Engineer: The target is a YjbQ family protein from Eubacteriales: MFEVIKLQTQHNRAIDVTPKIKEIIAGAGVTDGILTVSIPHTDAGLVIHSFWDPKGWDDSMEEIRRAFPSKVDYEQRTNNAHEAAAHSKAAFVGNVMSLIIKDGELLFGNSQGILFCEFNGPKNDREVHVNIM

The starting binder is a nanobody: QVKLEESGGGLVQAGGSLRLSCAASGSTDSLIIVGWFRQAPGKEREFVADINLYTDSTYYADSVKGRFTIYRDNYKNTVYLQMNSLKPEDTAVYYCNALDYRDYRLYWGQGTQVTVSS

Folding the sequences together gives this model.
């Protein structure tokens, strides 16, 4: 089964995509399986993050921004410094994950969720690809 | 659906202050990020600032950091941009937007003009 989540994103912000992925699992009627999530973007990333305190998402985005600052002189000359930093952030964060479905649900710990991290933006046409096998 | 209305723009002398408001109406209970952007004539729209309505986490463009402050009201229906130490280069149409976490849509207002005279 293949589904696409379409979303619009804010500049340098993370979005919780866990609820929509759970809806897709429920709609698929799958009891046990493997879920793959991927994004077809070079300036955004996917992470599993703690959902106990959503301020932690903002903290993580800020720490990533500090590690890949927009003001450094990049060798990449076809993009501005912000776009070049976004590519580096995305490359380190990653763009794909595999998850287990058990008894019709994501096999998650109590505080785990899935974030789409926008390292550029705002963007109108972001996609999250979901495959269930 | 969500509707956004900006207000508080106007003409101000350099060094002066303005406070912009972004008022949200409609189905606003799932709004999470509200941002301010600006566009000067002949230029591309640029990011100014945003706020997460539930964490109060803020982010500012370098060009406005230390001069502008974004904050929200207690009911999360209105977001303000306090603009201090205004410069002629701050002259632009200011737009607010809001990200809805339920439908993953970014809603935009119509804009409010800010003009900073020398």
């Amino acid at each position: 089964m293949f589904e696409v989540i379409k979303l619009q994103t804010q500049h340098n912000r993370a979005i919780d995509v866990t609820p929509k992925i759970k809806e897709i699992i429920a709609g698929a009627g799958v009891t046990d399986g493997i879920l793959t999530v991927s994004i077809p973007h070079t300036d955004a990333g996917l992470v599993i993050h703690s959902f106990w305190d959503p301020k932690g998402w903002d903290d993580s985005m800020e720490e990533i921004r500090r590690a890949f600052p927009s003001k450094v002189d990049y060798e990449q000359r076809t993009n501005n410094a912000h776009e070049a930093a976004a590519h580096s952030k995305a490359a380190f964060v990653g763009n794909v994950m595999s998850l287990i479905i058990k008894d019709g649900e994501l096999l998650f710990g109590n505080s785990q969720g899935i974030l789409f991290c926008e390292f550029n933006g705002p963007k109108n046409d972001r996609e999250v690809h979901v495959n269930i096998m | 659906q969500v509707k956004l209305e900006e207000s508080g723009g106007g003409l101000v002398q350099a060094g002066g202050s303005l406070r912009l408001s972004c008022a949200a109406s409609g189905s606003t209970d799932s709004l999470i990020i509200v941002g301010w952007f600006r566009q000067a004539p002949g230029k591309e729209r640029e990011f100014v600032a945003d706020i997460n309505l539930y964490t109060d986490s803020t982010y500012y463009a370098d060009s406005v950091k230390g001069r502008f402050t974004i904050y929200r009201d207690n009911y999360k229906n209105t977001v303000y941009l306090q603009m201090n130490s205004l410069k002629p280069e701050d002259t632009a149409v200011y737009y607010c937007n809001a990200l809805d976490y339920r439908d993953y849509r970014l809603y935009w207002g119509q804009g409010t003009q800010v003009t900073v005279s020398s």

Where do they meet?

Analyst: With each chain numbered sequentially, not by an antibody scheme, the binder's CDR3 lies along a target strand. Tyr104 and Leu106 hydrogen-bond through their backbones to target Gln8, while Tyr104 covers target Ile5, Leu7, Ile15 and Lys20. In CDR2, Asp50 forms a salt bridge with target Arg13, and Thr55 meets the helix carrying target Asp58. Ile33 in CDR1 rests against target Gln10 and Arg13, and framework aromatics cover target Gln10, His11 and Pro122. All structures and outcomes here are computed, so experiments might show different effects.

Engineer: Call the best design so far the template. What does Ser30→Gly + Thr55→Ser do to it?

Analyst: The variant ranks worse. Ser30 in CDR1 has no stable contact, whereas Thr55 touches target Pro54 and Lys55 and hydrogen-bonds to target Asp58. Losing threonine's methyl may loosen that fit, but the variant cannot be placed reliably.

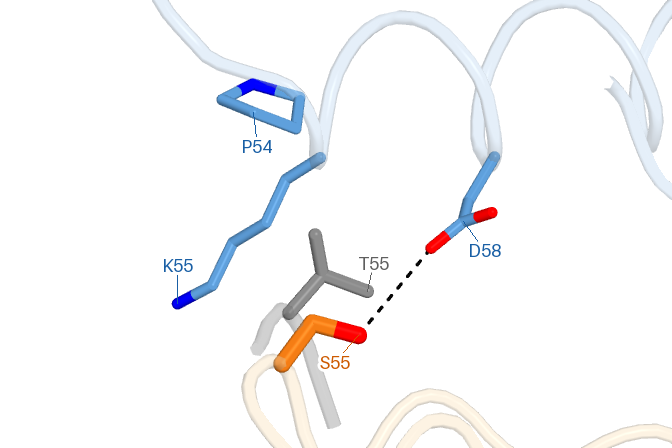
Thr55→Ser beside target Pro54, Lys55 and Asp58, with the old side chain gray, the new one orange and target residues blue. The close-ups each come from a single predicted structure, whose polar contacts are dashed; a bond that most other predictions lack is treated as absent in the text.

Engineer: What about Leu99→Phe + Leu106→Pro in CDR3?

Analyst: The pair is predicted to impair binding greatly, leaving no dependable pose. Leu99 normally sits against target Ile15, where a ring may crowd. Proline lacks an amide hydrogen and restricts the backbone, which could disrupt the bond to target Gln8.

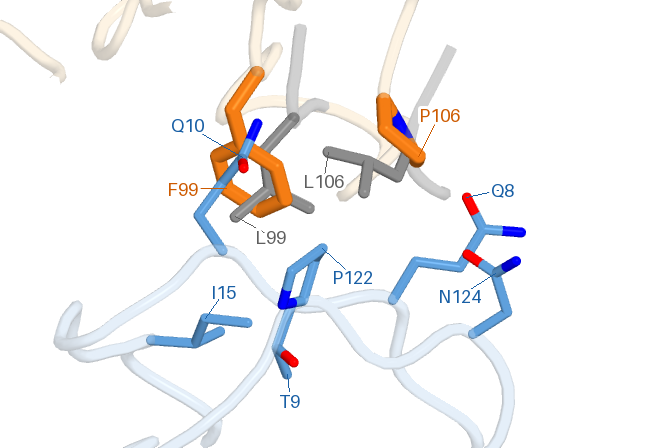
Leu99→Phe and Leu106→Pro with target Gln8, Gln10, Ile15 and Pro122.

Engineer: And Asp29→Ser + Thr55→Ser?

Analyst: It ranks worse, and its placement is uncertain. Asp29 in CDR1 has no lasting contact to lose, so suspicion again falls on trimming Thr55 against the target helix.

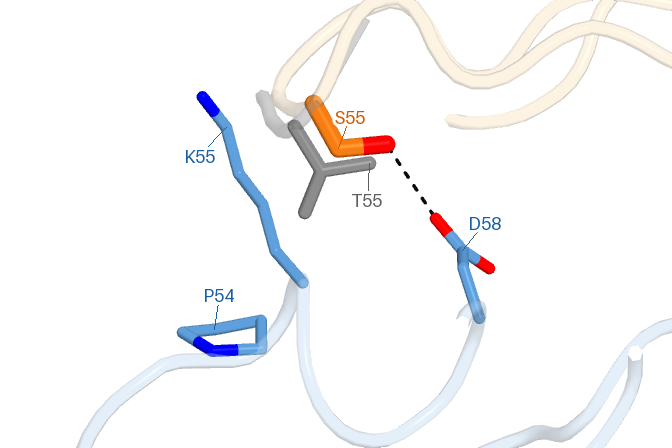
Thr55→Ser near target Pro54, Lys55 and Asp58.

Engineer: How does Ser57→Leu + Tyr104→Ile fare?

Analyst: It ranks far worse, with no trustworthy structure. Ser57 in CDR2 bonds to target Arg13 through both backbone and hydroxyl, and leucine has no hydroxyl. Isoleucine branches close to the backbone and might fit poorly where Tyr104 pairs with the target strand.

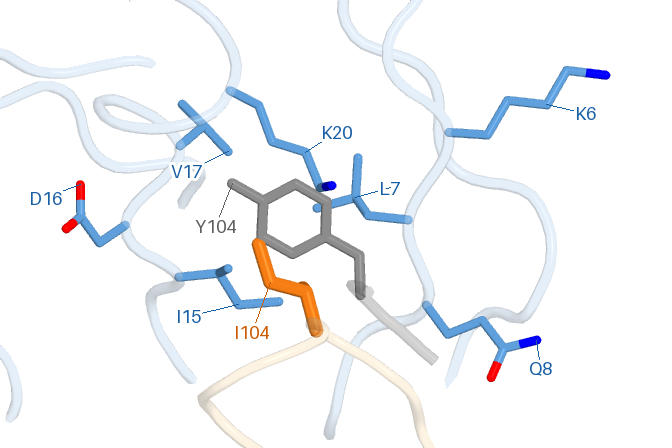
Tyr104→Ile among target Leu7, Gln8, Ile15, Asp16 and Lys20.

Engineer: And Thr58→Ile + Tyr104→Leu?

Analyst: This is predicted to improve binding greatly and becomes the template. Leu104 keeps the backbone bond to target Gln8 and the packing against target Leu7 and Lys20, while giving up target Ile5, Ile15 and Asp16. Binder position 58, in CDR2, only grazes target Arg13 before and after. A potentially repulsive approach between binder Lys65 and target Arg65 disappears, but the contacts do not fully explain so large a gain.

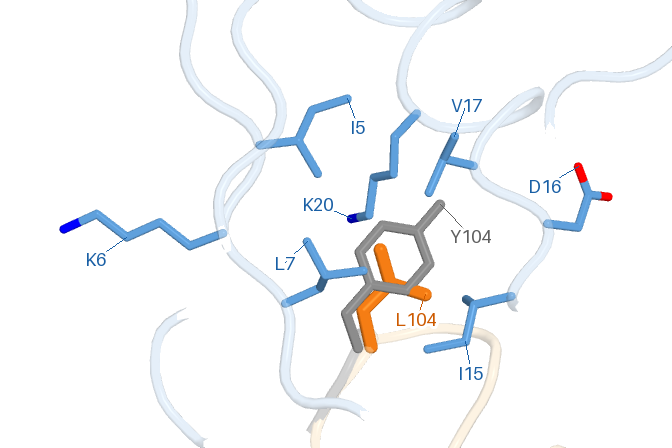
Tyr104→Leu among target Ile5, Leu7, Ile15 and Lys20.

Engineer: What happens with Val34→Ala + Asn97→Arg?

Analyst: The variant ranks far worse and has no reliable pose. Val34 in CDR1 only brushes target Gln10, but Asn97 in CDR3 hydrogen-bonds to it. A long, charged arginine may not fit where the small amide does.

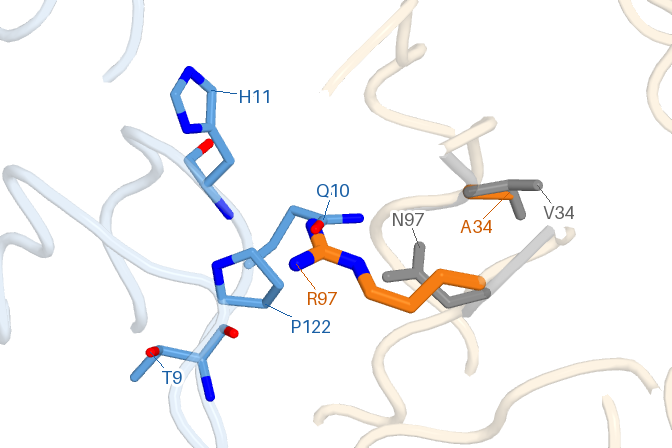
Val34→Ala and Asn97→Arg laid onto the template's pose, near target Gln10, His11 and Pro122.

Engineer: And Ile33→Val + Thr55→Ala?

Analyst: Together they are predicted to impair binding severely. Valine offers less surface to target Gln10 and Arg13, and alanine lacks the hydroxyl that bonds to target Asp58. Both patches probably weaken, though the new contacts are unresolved.

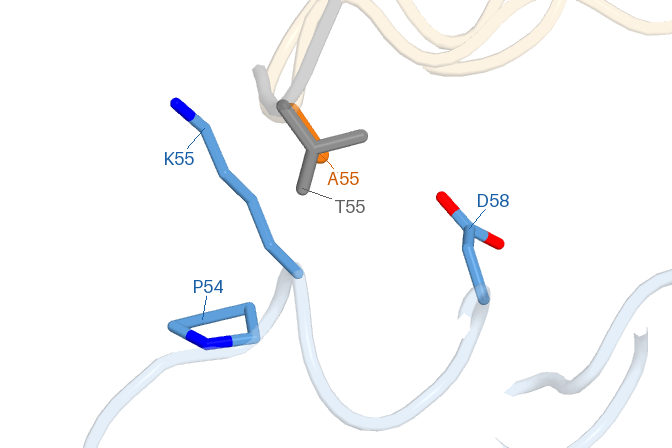
Thr55→Ala beside target Pro54, Lys55 and Asp58.

Engineer: What about Tyr101→Gln + Arg105→Lys in CDR3?

Analyst: It ranks better, and both changes carry forward. Tyr101 has no steady partner, while Gln101 just reaches target Asp16. Lys105 keeps arginine's charge and its faint touch on target Gln8. Such small differences leave the gain largely unexplained.

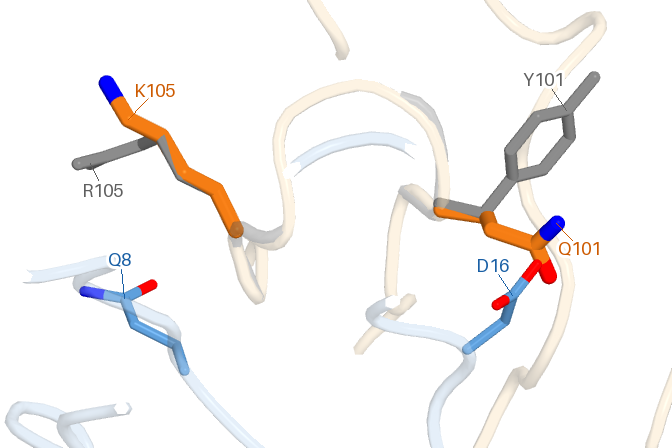
Tyr101→Gln and Arg105→Lys with target Gln8 and Asp16.

Engineer: How about Leu99→Pro + Leu104→Phe?

Analyst: That ranks far worse. Phe104 regains target Ile5 and Ile15, but Pro99 leaves target Ile15 for Gln10. Elsewhere, binder Asn52 and Lys105 gain contacts while Thr55 loses target Pro54. Proline may distort CDR3, or the ring may shift the binder; the added contacts do not compensate.

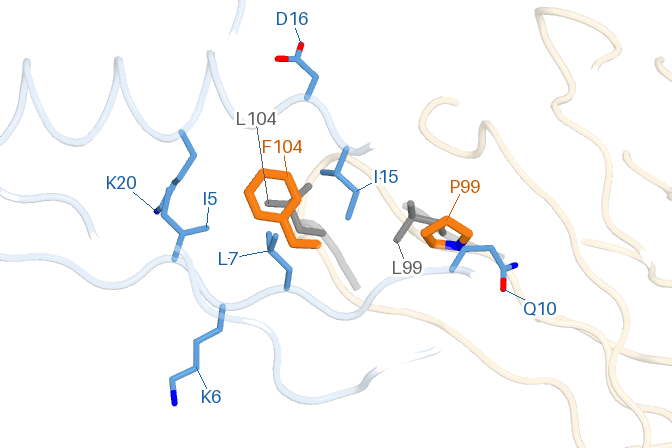
Leu99→Pro and Leu104→Phe with target Ile5, Leu7, Gln10, Ile15 and Lys20.

Engineer: And Ile33→Leu + Leu106→Phe?

Analyst: These are predicted to impair binding. Both positions keep their partners, Phe106 adds target Thr9, and binder Tyr59 and Lys105 gain packing. However, Asn97 loses its bond to target Gln10, and framework Phe37 and Phe47 lose target Pro122 and His11, respectively. The altered shapes may push the framework away from these loops.

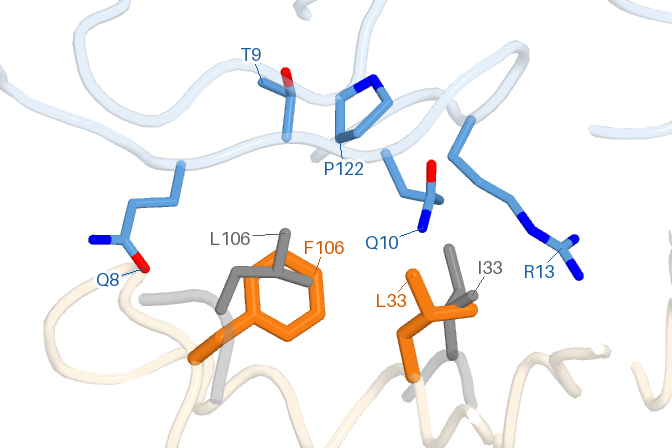
Ile33→Leu and Leu106→Phe with target Gln8, Thr9, Gln10, Arg13 and Pro122.

Engineer: What does Thr55→Ser + Ile58→Thr do?

Analyst: It ranks worse. Ser55 still touches target Lys55 and bonds to target Asp58 but loses target Pro54, suggesting that threonine's methyl supplies that contact. The restored Thr58 skims target Arg13 as isoleucine does, though it may share the blame.

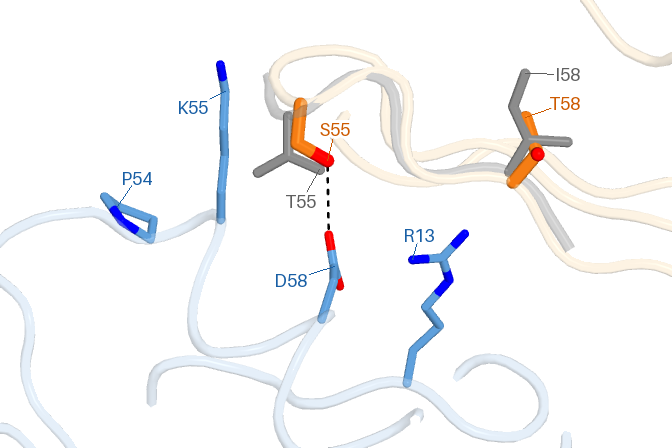
Thr55→Ser and Ile58→Thr with target Arg13, Pro54, Lys55 and Asp58.

Engineer: And Ile32→Tyr + Asp103→Glu?

Analyst: The variant is predicted to improve binding and becomes the template. Ile32 in CDR1 has no stable contact, whereas tyrosine, longer and tipped with a hydroxyl, hydrogen-bonds to the backbone of target Ala14. Binder Asn52 also gains a bond to target Asp58, and Gln101 settles against target Asp16. CDR3 position 103 has no steady partner either way, so Tyr32 is the likelier contributor, though it is not tested alone.

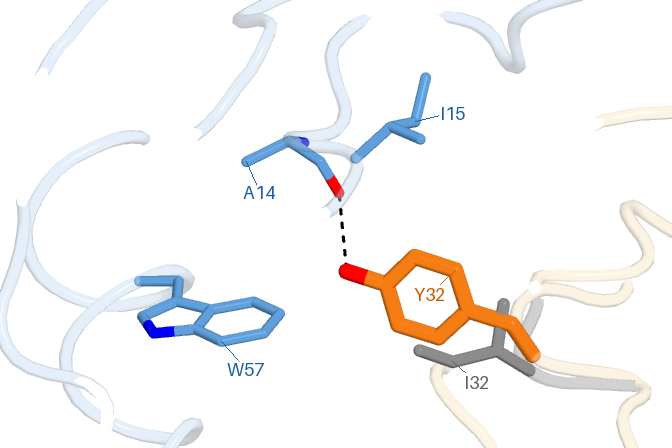
Ile32→Tyr near target Ala14, Ile15 and Trp57.

Engineer: What about Thr55→Ser + Gln101→Glu?

Analyst: This one ranks worse. Ser55 again loses target Pro54. Gln101 lies against target Asp16 and bonds to its backbone, but Glu101 does neither, plausibly because its carboxylate cannot donate a hydrogen bond and repels aspartate. Binder Tyr59 also lets go of target Arg65.

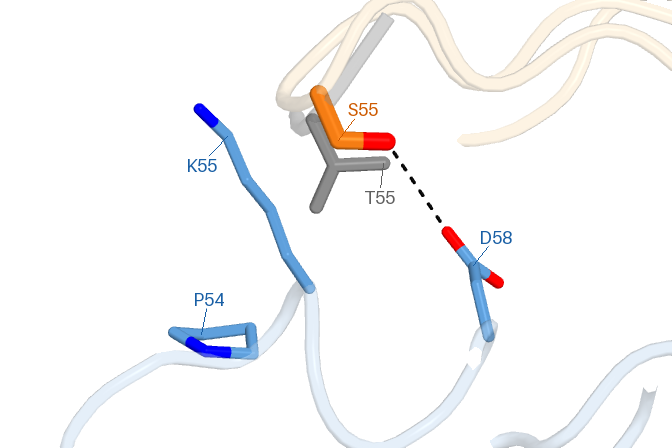
Thr55→Ser with target Pro54, Lys55 and Asp58.

Engineer: And Val34→Ile + Ser57→Arg?

Analyst: Predicted binding is about unchanged, so the template stays. Arg57 keeps the backbone bond to target Arg13 and the packing against target Asp58. It trades serine's other bond to target Arg13 for a salt bridge with target Asp59, and these may offset each other. Position 34 loses only a marginal touch on target Gln10.

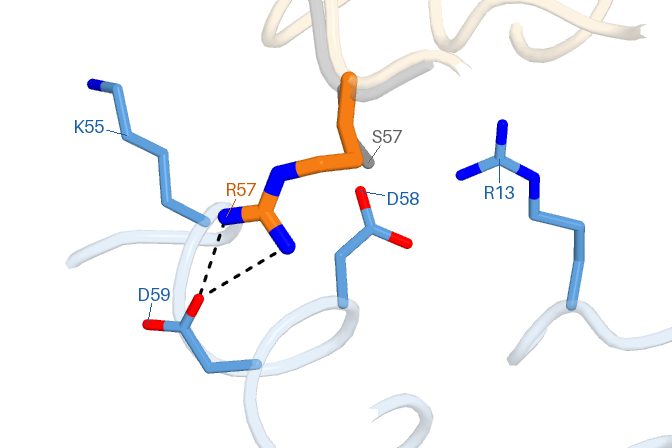
Ser57→Arg with target Arg13, Lys55, Asp58 and Asp59.

Engineer: How does Asn52→Trp + Asn97→Tyr fare?

Analyst: It ranks far worse, without a credible pose. Asn52 in CDR2 bonds to target Asp58, and Asn97 to target Gln10. Bulky rings probably break those bonds and crowd the interface, though either change could dominate.

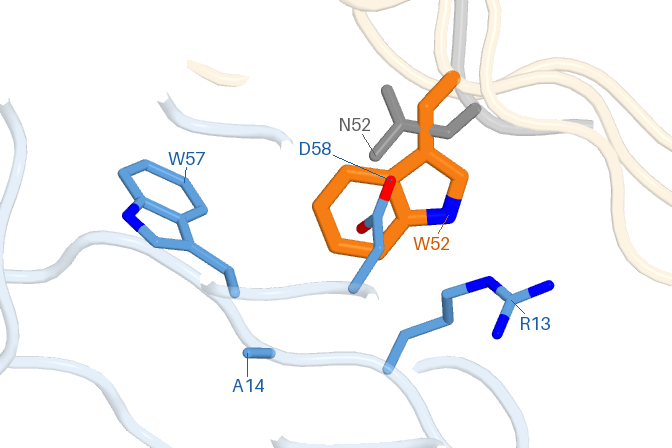
Asn52→Trp near target Arg13, Ala14, Trp57 and Asp58.

Engineer: Which design is best overall?

Analyst: The one carrying Ile32→Tyr + Thr58→Ile + Tyr101→Gln + Asp103→Glu + Tyr104→Leu + Arg105→Lys. It ranks far better than the start, with a confidently predicted interface: QVKLEESGGGLVQAGGSLRLSCAASGSTDSLYIVGWFRQAPGKEREFVADINLYTDSIYYADSVKGRFTIYRDNYKNTVYLQMNSLKPEDTAVYYCNALDQRELKLYWGQGTQVTVSS

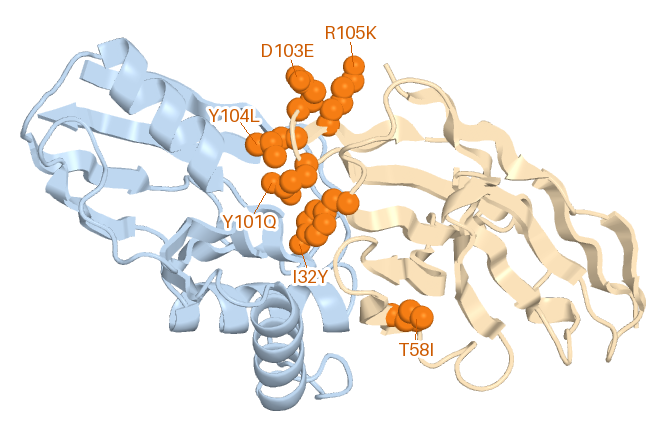
The final complex, with the target pale blue, the binder pale orange and side chains that differ from the start as orange spheres.

Engineer: What does this target want from a binder?

Analyst: The predictions favor a CDR3 whose backbone bonds to target Gln8 from positions 104 and 106, with leucines there and at 99 for packing. They favor neutral amides at binder positions 52, 97 and 101, facing target Asp58, Gln10 and Asp16, and a tyrosine at 32 reaching the backbone of target Ala14.

Target Arg13 is held by binder Ile33, Asp50 and Ser57, although arginine appears tolerated at 57. Threonine suits position 55, apparently by offering both a hydroxyl and a methyl to the target helix. Framework Phe37, Phe47 and Trp108 cover the target's loops.

Because the changes come in pairs, these individual preferences are inferences. The predictions argue against shrinking Thr55, proline at 99 or 106, bulk at 52 or 97, an acid facing target Asp16, and extra packing that costs existing contacts.